# Tuning a minibinder against a bacterial pentapeptide repeat protein

The starting design is a 92-residue minibinder that lays its third strand alongside a short strand of its target, a bacterial pentapeptide repeat protein.

Target sequence: MDSTPRPKLHISNDPMYLLLREGCIKEFNAKRAAGDKCDLRGCDLRGLDLRGLEADGLDFSDCYFRQSDLRGVDLSRALLDGASINACKISGVLFPAELTASEIELSLLHGTRMRYSKK

Starting design: SVVGVSNISVKKVGELLALTAEIGGKPAQFIVMAEQAEKMTDEELRRLFRSQFFRWSVYNFGGEAAARRVDSDENLDAFVEELVRRARRQLQ

Binder Gln29 and Ile31 pair the strands through backbone hydrogen bonds. To one side, binder Val13 and Leu16 rest on a target helix; to the other, the binder's second helix reaches target Gly72 and Leu94. All structures and binding outcomes here come from computation, and none has been measured.

Each mutant is built on the incumbent, the best design so far, and compared with it. Replacements always refer to the binder.

## Mutant 1

Binder Leu16, in strand 2, lies against target Ile104 and Glu105, while binder Phe30, in strand 3, covers target Gly92, Val93 and Leu94. How does p.Leu16Phe/p.Phe30Tyr fare?

Result: A large predicted loss, with no reliable bound structure. Both side chains grow, so crowding is plausible, but either could be responsible.

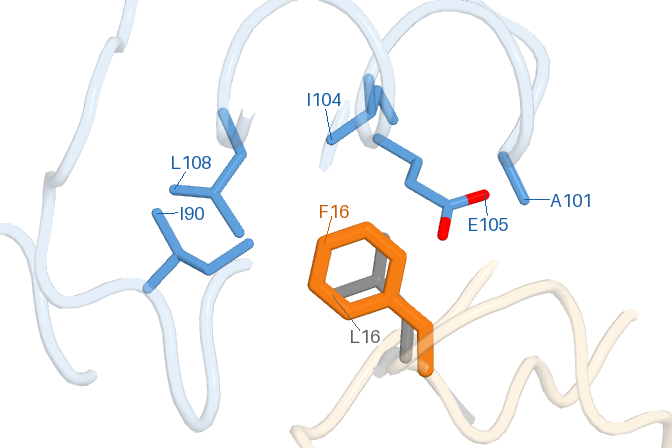
Close-up of p.Leu16Phe, with the old side chain gray, the new one orange, and target Ile90, Ala101, Ile104, Glu105 and Leu108 blue. Here and below, any dashes link polar atoms that lie close in one sampled model; some don't hold up in repeat predictions, and the text doesn't count them.

## Mutant 2

Binder Ala18, in strand 2, grazes target Ala101. Binder Gln29 pairs with target Phe95 and hydrogen-bonds to the backbone of target Pro96 and Leu99. What follows from p.Ala18Met/p.Gln29Val?

Result: The mutant is far less likely to bind, by the model, and cannot be placed with confidence. Valine lacks glutamine's amide, so lost hydrogen bonds may contribute, as may methionine's bulk.

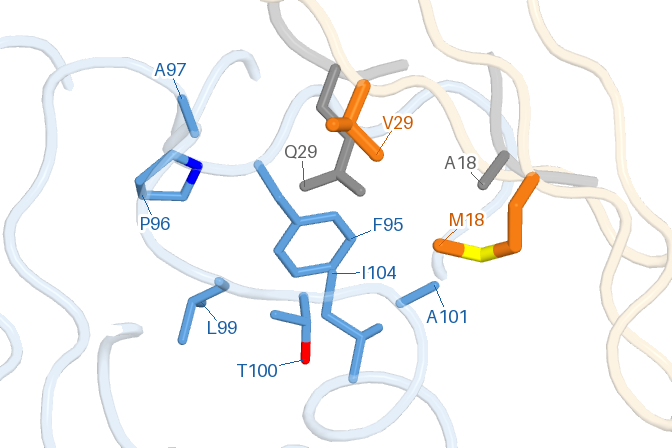
The replacements p.Ala18Met/p.Gln29Val beside target Phe95, Pro96, Leu99 and Ala101.

## Mutant 3

Binder Phe30 rests on the target strand, and binder Arg55, in helix 2, hydrogen-bonds to the backbone of target Gly72. What does p.Phe30Pro/p.Arg55Glu do?

Result: It is predicted to be strongly deleterious, and no dependable complex emerges. Proline restricts the backbone and may distort the pairing strand, although the charge reversal could also matter.

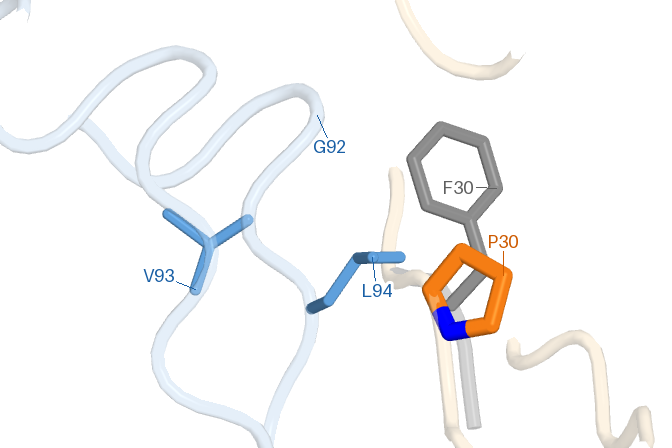
The replacement p.Phe30Pro beside target Gly92, Val93 and Leu94.

## Mutant 4

In the binder's helix 2, Arg47 has no lasting target contact and Asn60 only brushes target Ser76 and Arg77. What is the effect of p.Arg47Lys/p.Asn60Thr?

Result: The mutant is predicted to bind more weakly. Neither new residue steadily touches the target. Elsewhere some contacts form, but binder Gln29 loses its bond to target Pro96. These shifts offer no clear explanation.

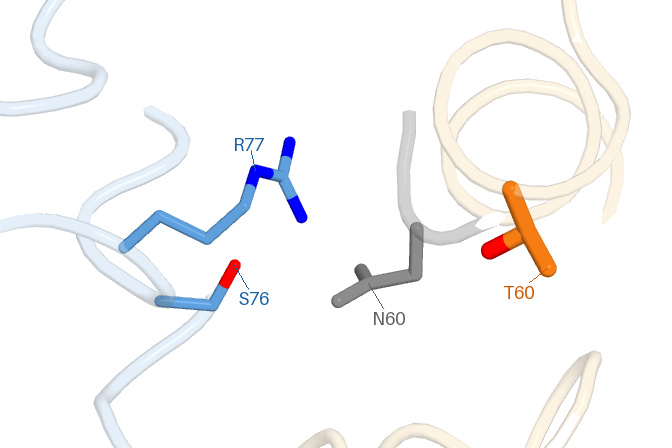
The replacement p.Asn60Thr with target Ser76 and Arg77.

## Mutant 5

Binder Gln29 bonds to the target backbone at Phe95, Pro96 and Leu99, while binder Val32, on the same strand, skims target Ser91 and Gly92. How does p.Gln29Ile/p.Val32Thr compare?

Result: The predicted loss is large. Binder Ile29 keeps the strand pairing and touches target Ala97, but the bonds to target Pro96 and Leu99 disappear. Threonine sits much as valine does, making the missing amide the likelier cause.

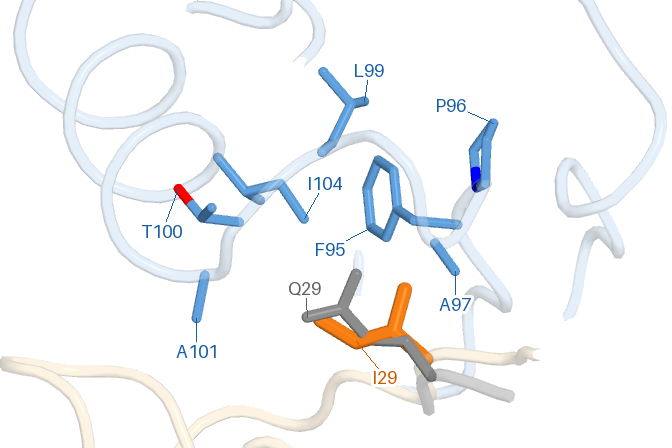
The replacement p.Gln29Ile near target Phe95, Pro96, Ala97 and Leu99.

## Mutant 6

Binder Ile31 pairs with target Gly92 and Val93 and nestles against target Phe95 and Ile104. Further along strand 3, binder Met33 contacts target Ser91 and Leu108. What happens with p.Ile31Gln/p.Met33His?

Result: Binding is predicted to be much weaker, with no trustworthy pose. A polar amide probably suits the hydrophobic patch poorly, though histidine's effect cannot be separated out.

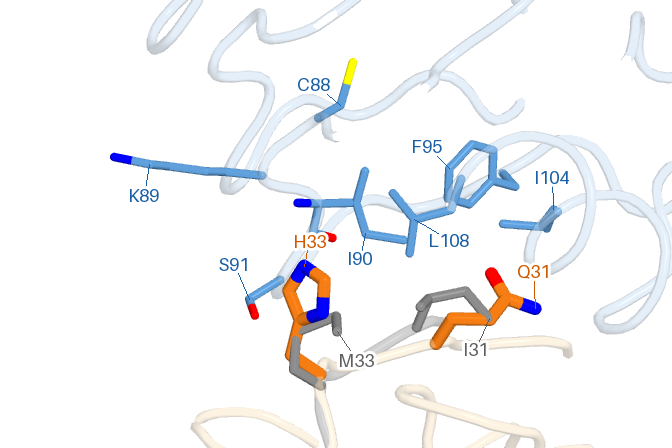
The replacements p.Ile31Gln/p.Met33His among target Ser91, Phe95, Ile104 and Leu108.

## Mutant 7

Binder Met33 bonds through its backbone to target Ser91 and leans on target Leu108. Binder Tyr59, in helix 2, just reaches target Arg77. Where does p.Met33Gln/p.Tyr59Ile stand?

Result: The pair is predicted to be strongly deleterious. Binder Gln33 trades target Leu108 for packing and a hydrogen bond at target Ile90, while binder Ile59 meets target Asp74 and Arg77. A purely nonpolar side chain may sit poorly between those charges, but the contacts do not settle the cause.

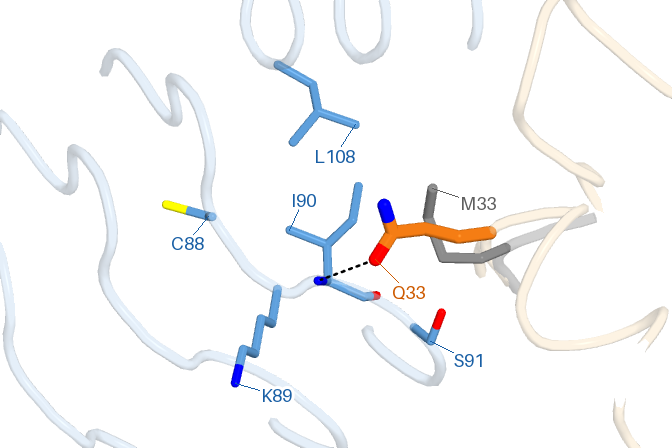
The replacement p.Met33Gln beside target Ile90, Ser91 and Leu108.

## Mutant 8

Binder Val13, in strand 1, sits on target Ala101 and Ser102, and binder Trp56, in helix 2, on target Leu94. What comes of p.Val13His/p.Trp56Phe?

Result: A large predicted loss. Histidine retains only target Ala101, while phenylalanine still touches target Leu94. Poorer packing at either site may outweigh a new bond between binder Asn60 and target Arg77.

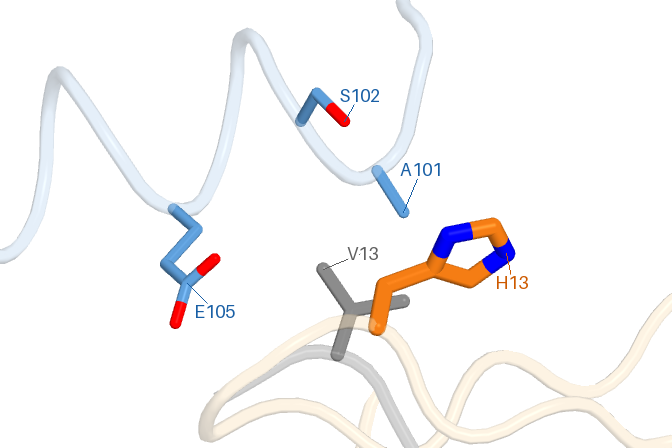
The replacement p.Val13His with target Ala101, Ser102 and Glu105.

## Mutant 9

Binder Gln36, in helix 1, hydrogen-bonds to target Ser91, and binder Tyr59 lightly touches target Arg77. How does p.Gln36Asp/p.Tyr59Asn fare?

Result: The mutant is predicted to bind more tightly and becomes the incumbent. Binder Asp36 keeps the bond to target Ser91 and also packs against it. Binder Asn59 hydrogen-bonds to target Asp74 and, through its backbone, to target Arg77. Binder Ile31 and Met33 both gain contact with target Ile90. The shorter polar side chains may fit these loops better, though neither can be credited alone.

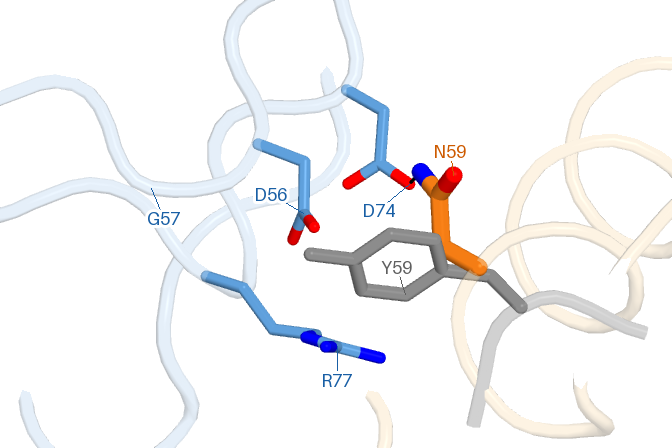
The replacement p.Tyr59Asn near target Asp56, Asp74 and Arg77.

## Mutant 10

Binder Ala18 scarcely reaches target Ala101, and binder Leu48, in helix 2, now rests on target Gly92. What does p.Ala18Met/p.Leu48Tyr bring?

Result: By the model, binding is far less likely. Binder Met18 presses on target Ala101 and Glu105, and binder Tyr48 bonds to the backbone of target Gly92. Binder Val13 shifts along the target helix and binder Glu15 loses its hold there, suggesting that the added bulk displaces the binder.

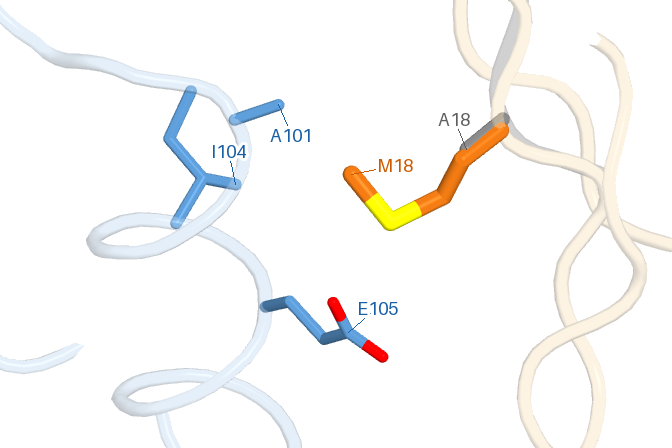
The replacement p.Ala18Met near target Ala101, Ile104 and Glu105, with the old binder laid onto the new pose.

## Mutant 11

Binder Asn59 bonds to target Asp74 and Arg77, and neighboring binder Asn60 grazes that arginine. What is the effect of p.Asn59Tyr/p.Asn60Asp?

Result: It is predicted to be deleterious. Tyrosine hydrogen-bonds to target Arg77 and aspartate forms a salt bridge with it, but the bond to target Asp74 goes, as does binder Gln29's bond to target Pro96. The new ion pair apparently does not compensate.

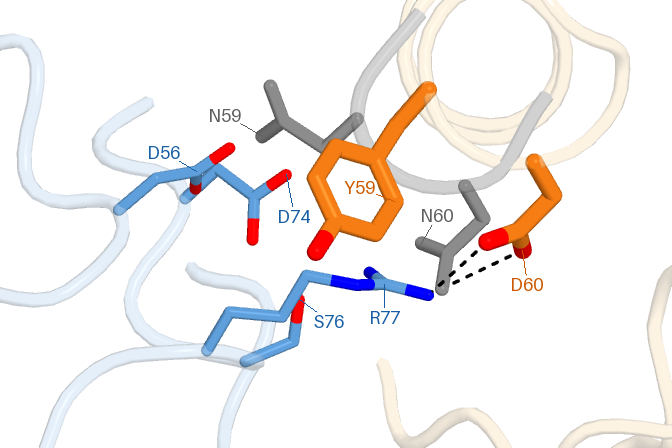
The replacements p.Asn59Tyr/p.Asn60Asp beside target Asp56, Asp74, Ser76 and Arg77.

## Mutant 12

Binder Gly14, in a loop, brushes target Glu105, while binder Asp36 bonds to and packs against target Ser91. How does p.Gly14Glu/p.Asp36Gly compare?

Result: The predicted loss is large, and the binder's placement becomes uncertain. The new glutamate may repel target Glu105, while glycine removes a bonding side chain and may loosen the binder's helix 1.

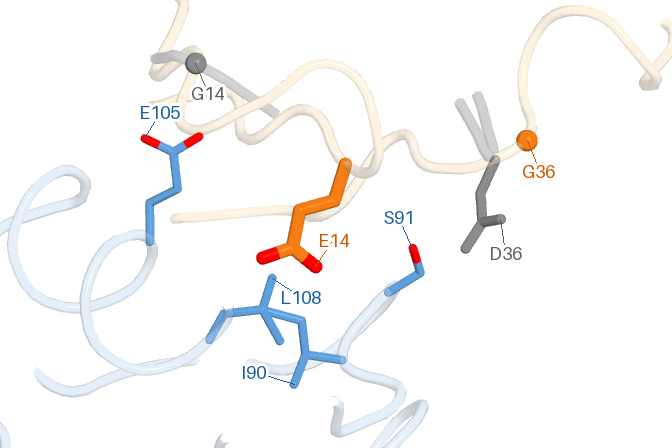
The replacements p.Gly14Glu/p.Asp36Gly near target Ser91 and Glu105, with the mutant laid onto the earlier design's pose.

## Mutant 13

In the incumbent, binder Arg55 forms a salt bridge with target Glu54 and touches target Asp74. Binder Asn59 bonds to target Asp74 and Arg77. What follows from p.Arg55Lys/p.Asn59Trp?

Result: Weaker binding is predicted. Binder Lys55 bonds to the backbone of target Gly72, while binder Trp59 bonds to target Asp56 and lies against target Arg77. Giving up the salt bridge and the contacts with target Asp74 probably costs more than these return.

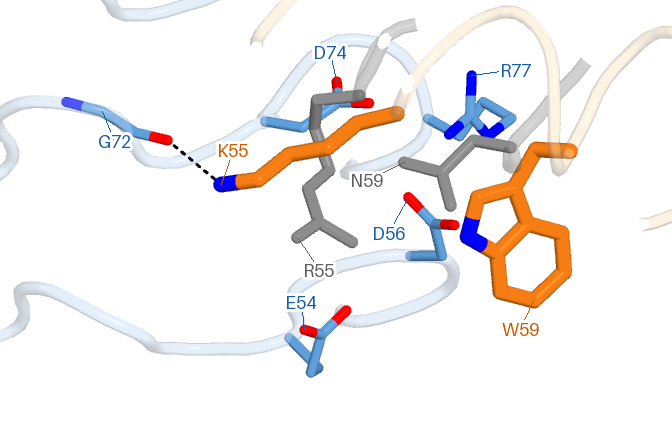
The replacements p.Arg55Lys/p.Asn59Trp among target Glu54, Asp56, Gly72, Asp74 and Arg77.

## Mutant 14

Binder Gly14 makes glancing contact with target Glu105, and binder Gln29 holds the target backbone at Phe95, Pro96 and Leu99. What happens with p.Gly14Tyr/p.Gln29Tyr?

Result: A predicted loss. Binder Tyr14 lies on target Glu105 and Leu109, and binder Tyr29 touches and bonds to target Ala101. All of glutamine's hydrogen bonds vanish, including its strand pairing, and the added aromatic surface seems an inadequate substitute.

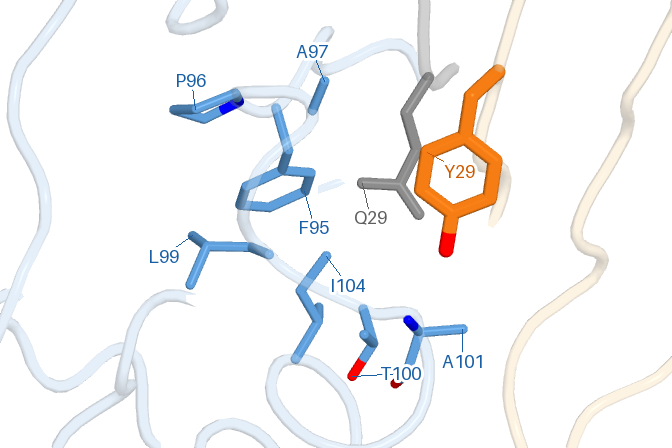
The replacement p.Gln29Tyr near target Phe95, Pro96, Leu99 and Ala101.

## Mutant 15

Binder Asp36 engages target Ser91, and binder Asn59 engages target Asp74 and Arg77. Where does p.Asp36Met/p.Asn59Asp stand?

Result: The model finds this mutant much less likely to bind and gives no convincing complex. Methionine cannot reproduce aspartate's hydrogen bond, and a negative charge at binder position 59 may be repelled by target Asp56 and Asp74.

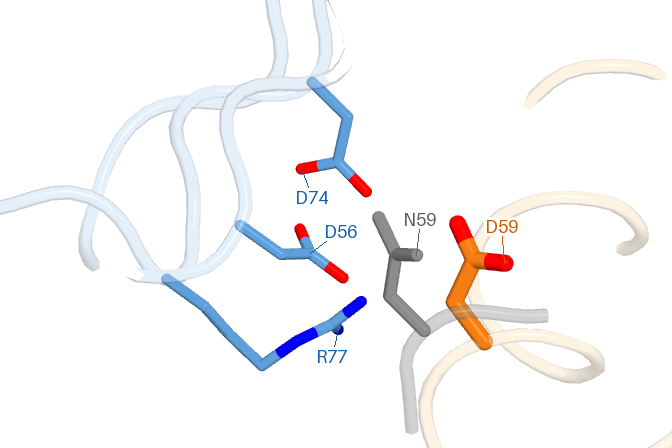
The replacement p.Asn59Asp with target Asp56, Asp74 and Arg77.

## Mutant 16

Binder Met33 touches target Ile90 and Leu108 and bonds through its backbone to target Ser91. Binder Asp71, in a loop, has no persistent target contact. What does p.Met33Glu/p.Asp71Leu do?

Result: It is predicted to be beneficial, and both replacements join the incumbent. Binder Glu33 keeps the bond to target Ser91 and adds one to the backbone of target Ile90. Binder Leu16 also reaches target Ile90, and binder Gln52 bonds to target Gly72. These additions may explain the gain, but binder Leu71, still off the interface, could act through the binder's own fold.

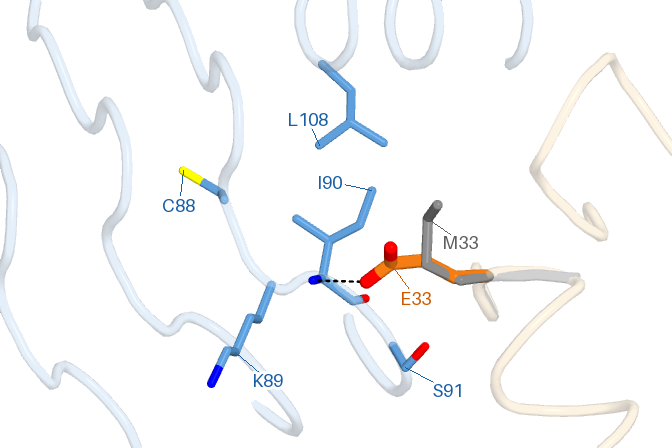
The replacement p.Met33Glu beside target Lys89, Ile90, Ser91 and Leu108.

## Mutant 17

In strand 3, binder Pro27 rests on target Ala97, and binder Glu33 bonds to target Ile90 and Ser91. What comes of p.Pro27Ala/p.Glu33Leu?

Result: The pair is predicted to be neutral, so the incumbent stays. Alanine hardly reaches target Ala97, and leucine loses the bond to target Ile90 while keeping the backbone bond to target Ser91. Neither old side chain appears essential.

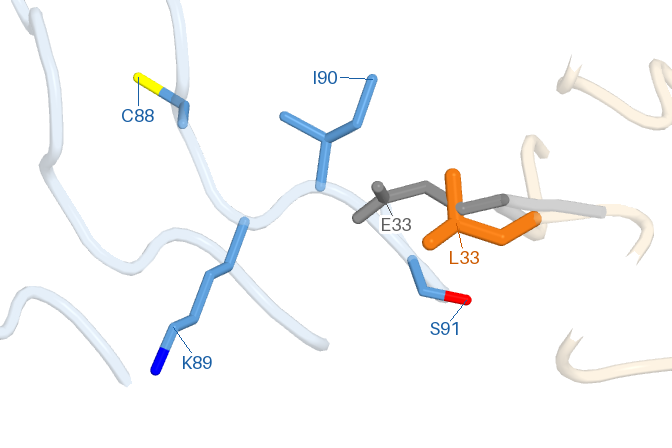
The replacement p.Glu33Leu with target Cys88, Lys89, Ile90 and Ser91.

## Mutant 18

Binder Glu15, in a loop, bonds through its backbone to target Glu105, while binder Glu33 holds target Ile90 and Ser91. How does p.Glu15Leu/p.Glu33Gly fare?

Result: Predicted binding is about the same, and the incumbent remains. The bonds to target Glu105 and Ser91 both survive, although some packing is lost. Those bonds use the binder's main chain, which may explain why such different residues are tolerated.

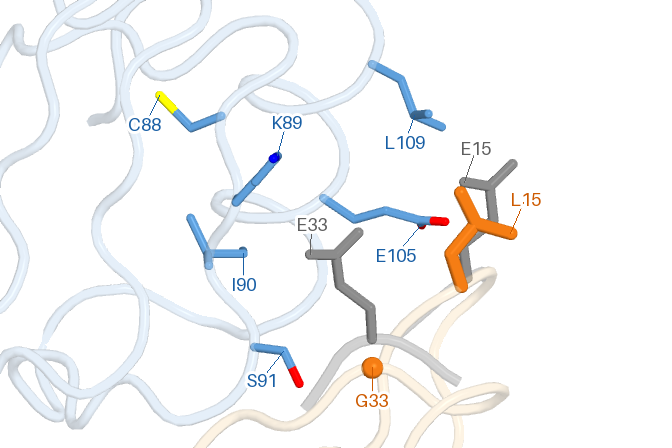
The replacements p.Glu15Leu/p.Glu33Gly near target Ile90, Ser91, Glu105 and Leu109.

## Mutant 19

Binder Phe30 covers target Gly92 and Leu94, and binder Asn59 bonds to target Asp74 and Arg77. What is the effect of p.Phe30Asp/p.Asn59Arg?

Result: There is no clear predicted gain or loss, and the incumbent is kept. Binder Asp30 touches the same residues as phenylalanine. Binder Arg59 keeps the backbone bond to target Arg77 and forms salt bridges with target Glu54 and Asp74. Either both replacements are tolerated, or the bridges offset the missing ring.

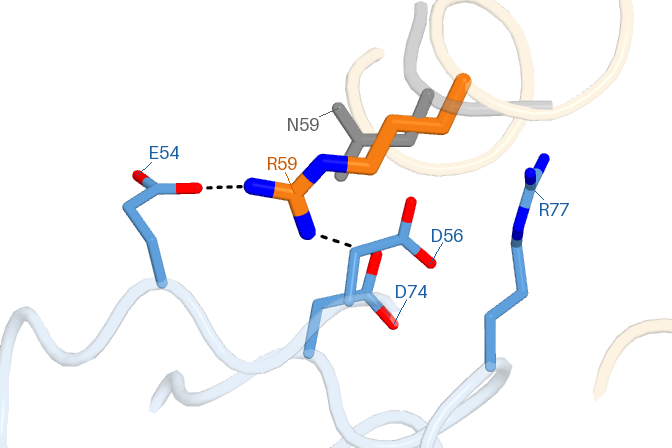
The replacement p.Asn59Arg among target Glu54, Asp56, Asp74 and Arg77.

## The final design

The best design overall is mutant 16, which carries p.Met33Glu/p.Gln36Asp/p.Tyr59Asn/p.Asp71Leu relative to the start. It shows a large predicted gain over the starting design, and its interface is modelled with confidence.

Final sequence: SVVGVSNISVKKVGELLALTAEIGGKPAQFIVEAEDAEKMTDEELRRLFRSQFFRWSVNNFGGEAAARRVLSDENLDAFVEELVRRARRQLQ

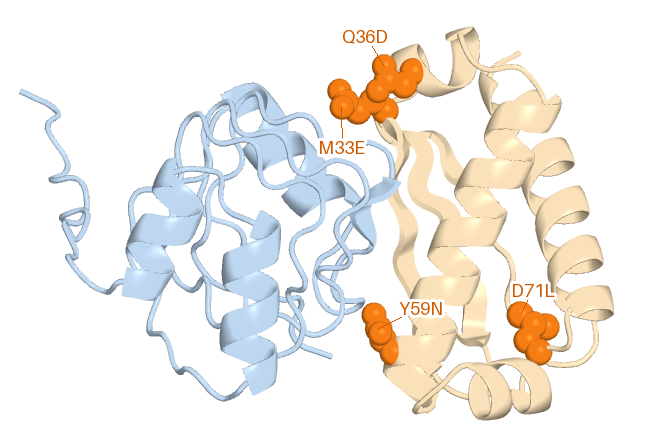
The whole final complex, with the target pale blue, the binder pale orange, and side chains that differ from the start as orange spheres.

## What this target wants

Because the replacements come in pairs, preferences at single positions are inferences. The predictions favor an undistorted binder strand paired with target Gly92, Val93 and Phe95. On that strand, they favor glutamine at position 29, whose amide reaches the target backbone, and hydrophobic isoleucine at 31, against target Ile90, Phe95 and Ile104. Against the target helix, they favor the modest aliphatic side chains of binder Val13, Leu16 and Ala18.

At the target's loops, the predictions favor polar partners: aspartate at binder position 36 for target Ser91, and a hydrogen-bond donor at binder position 59, asparagine or perhaps arginine, for target Asp74. Binder Arg55 and Trp56 also appear worth keeping. Binder positions 15 and 33 bond through their backbones and allow more variety, while binder positions 27 and 30 show some tolerance.

The predictions disfavor proline in the middle of the pairing strand, loss of the amide at binder position 29, a polar residue at 31, added bulk at 13, 16 or 18, and an acidic, aromatic or purely nonpolar residue at 59.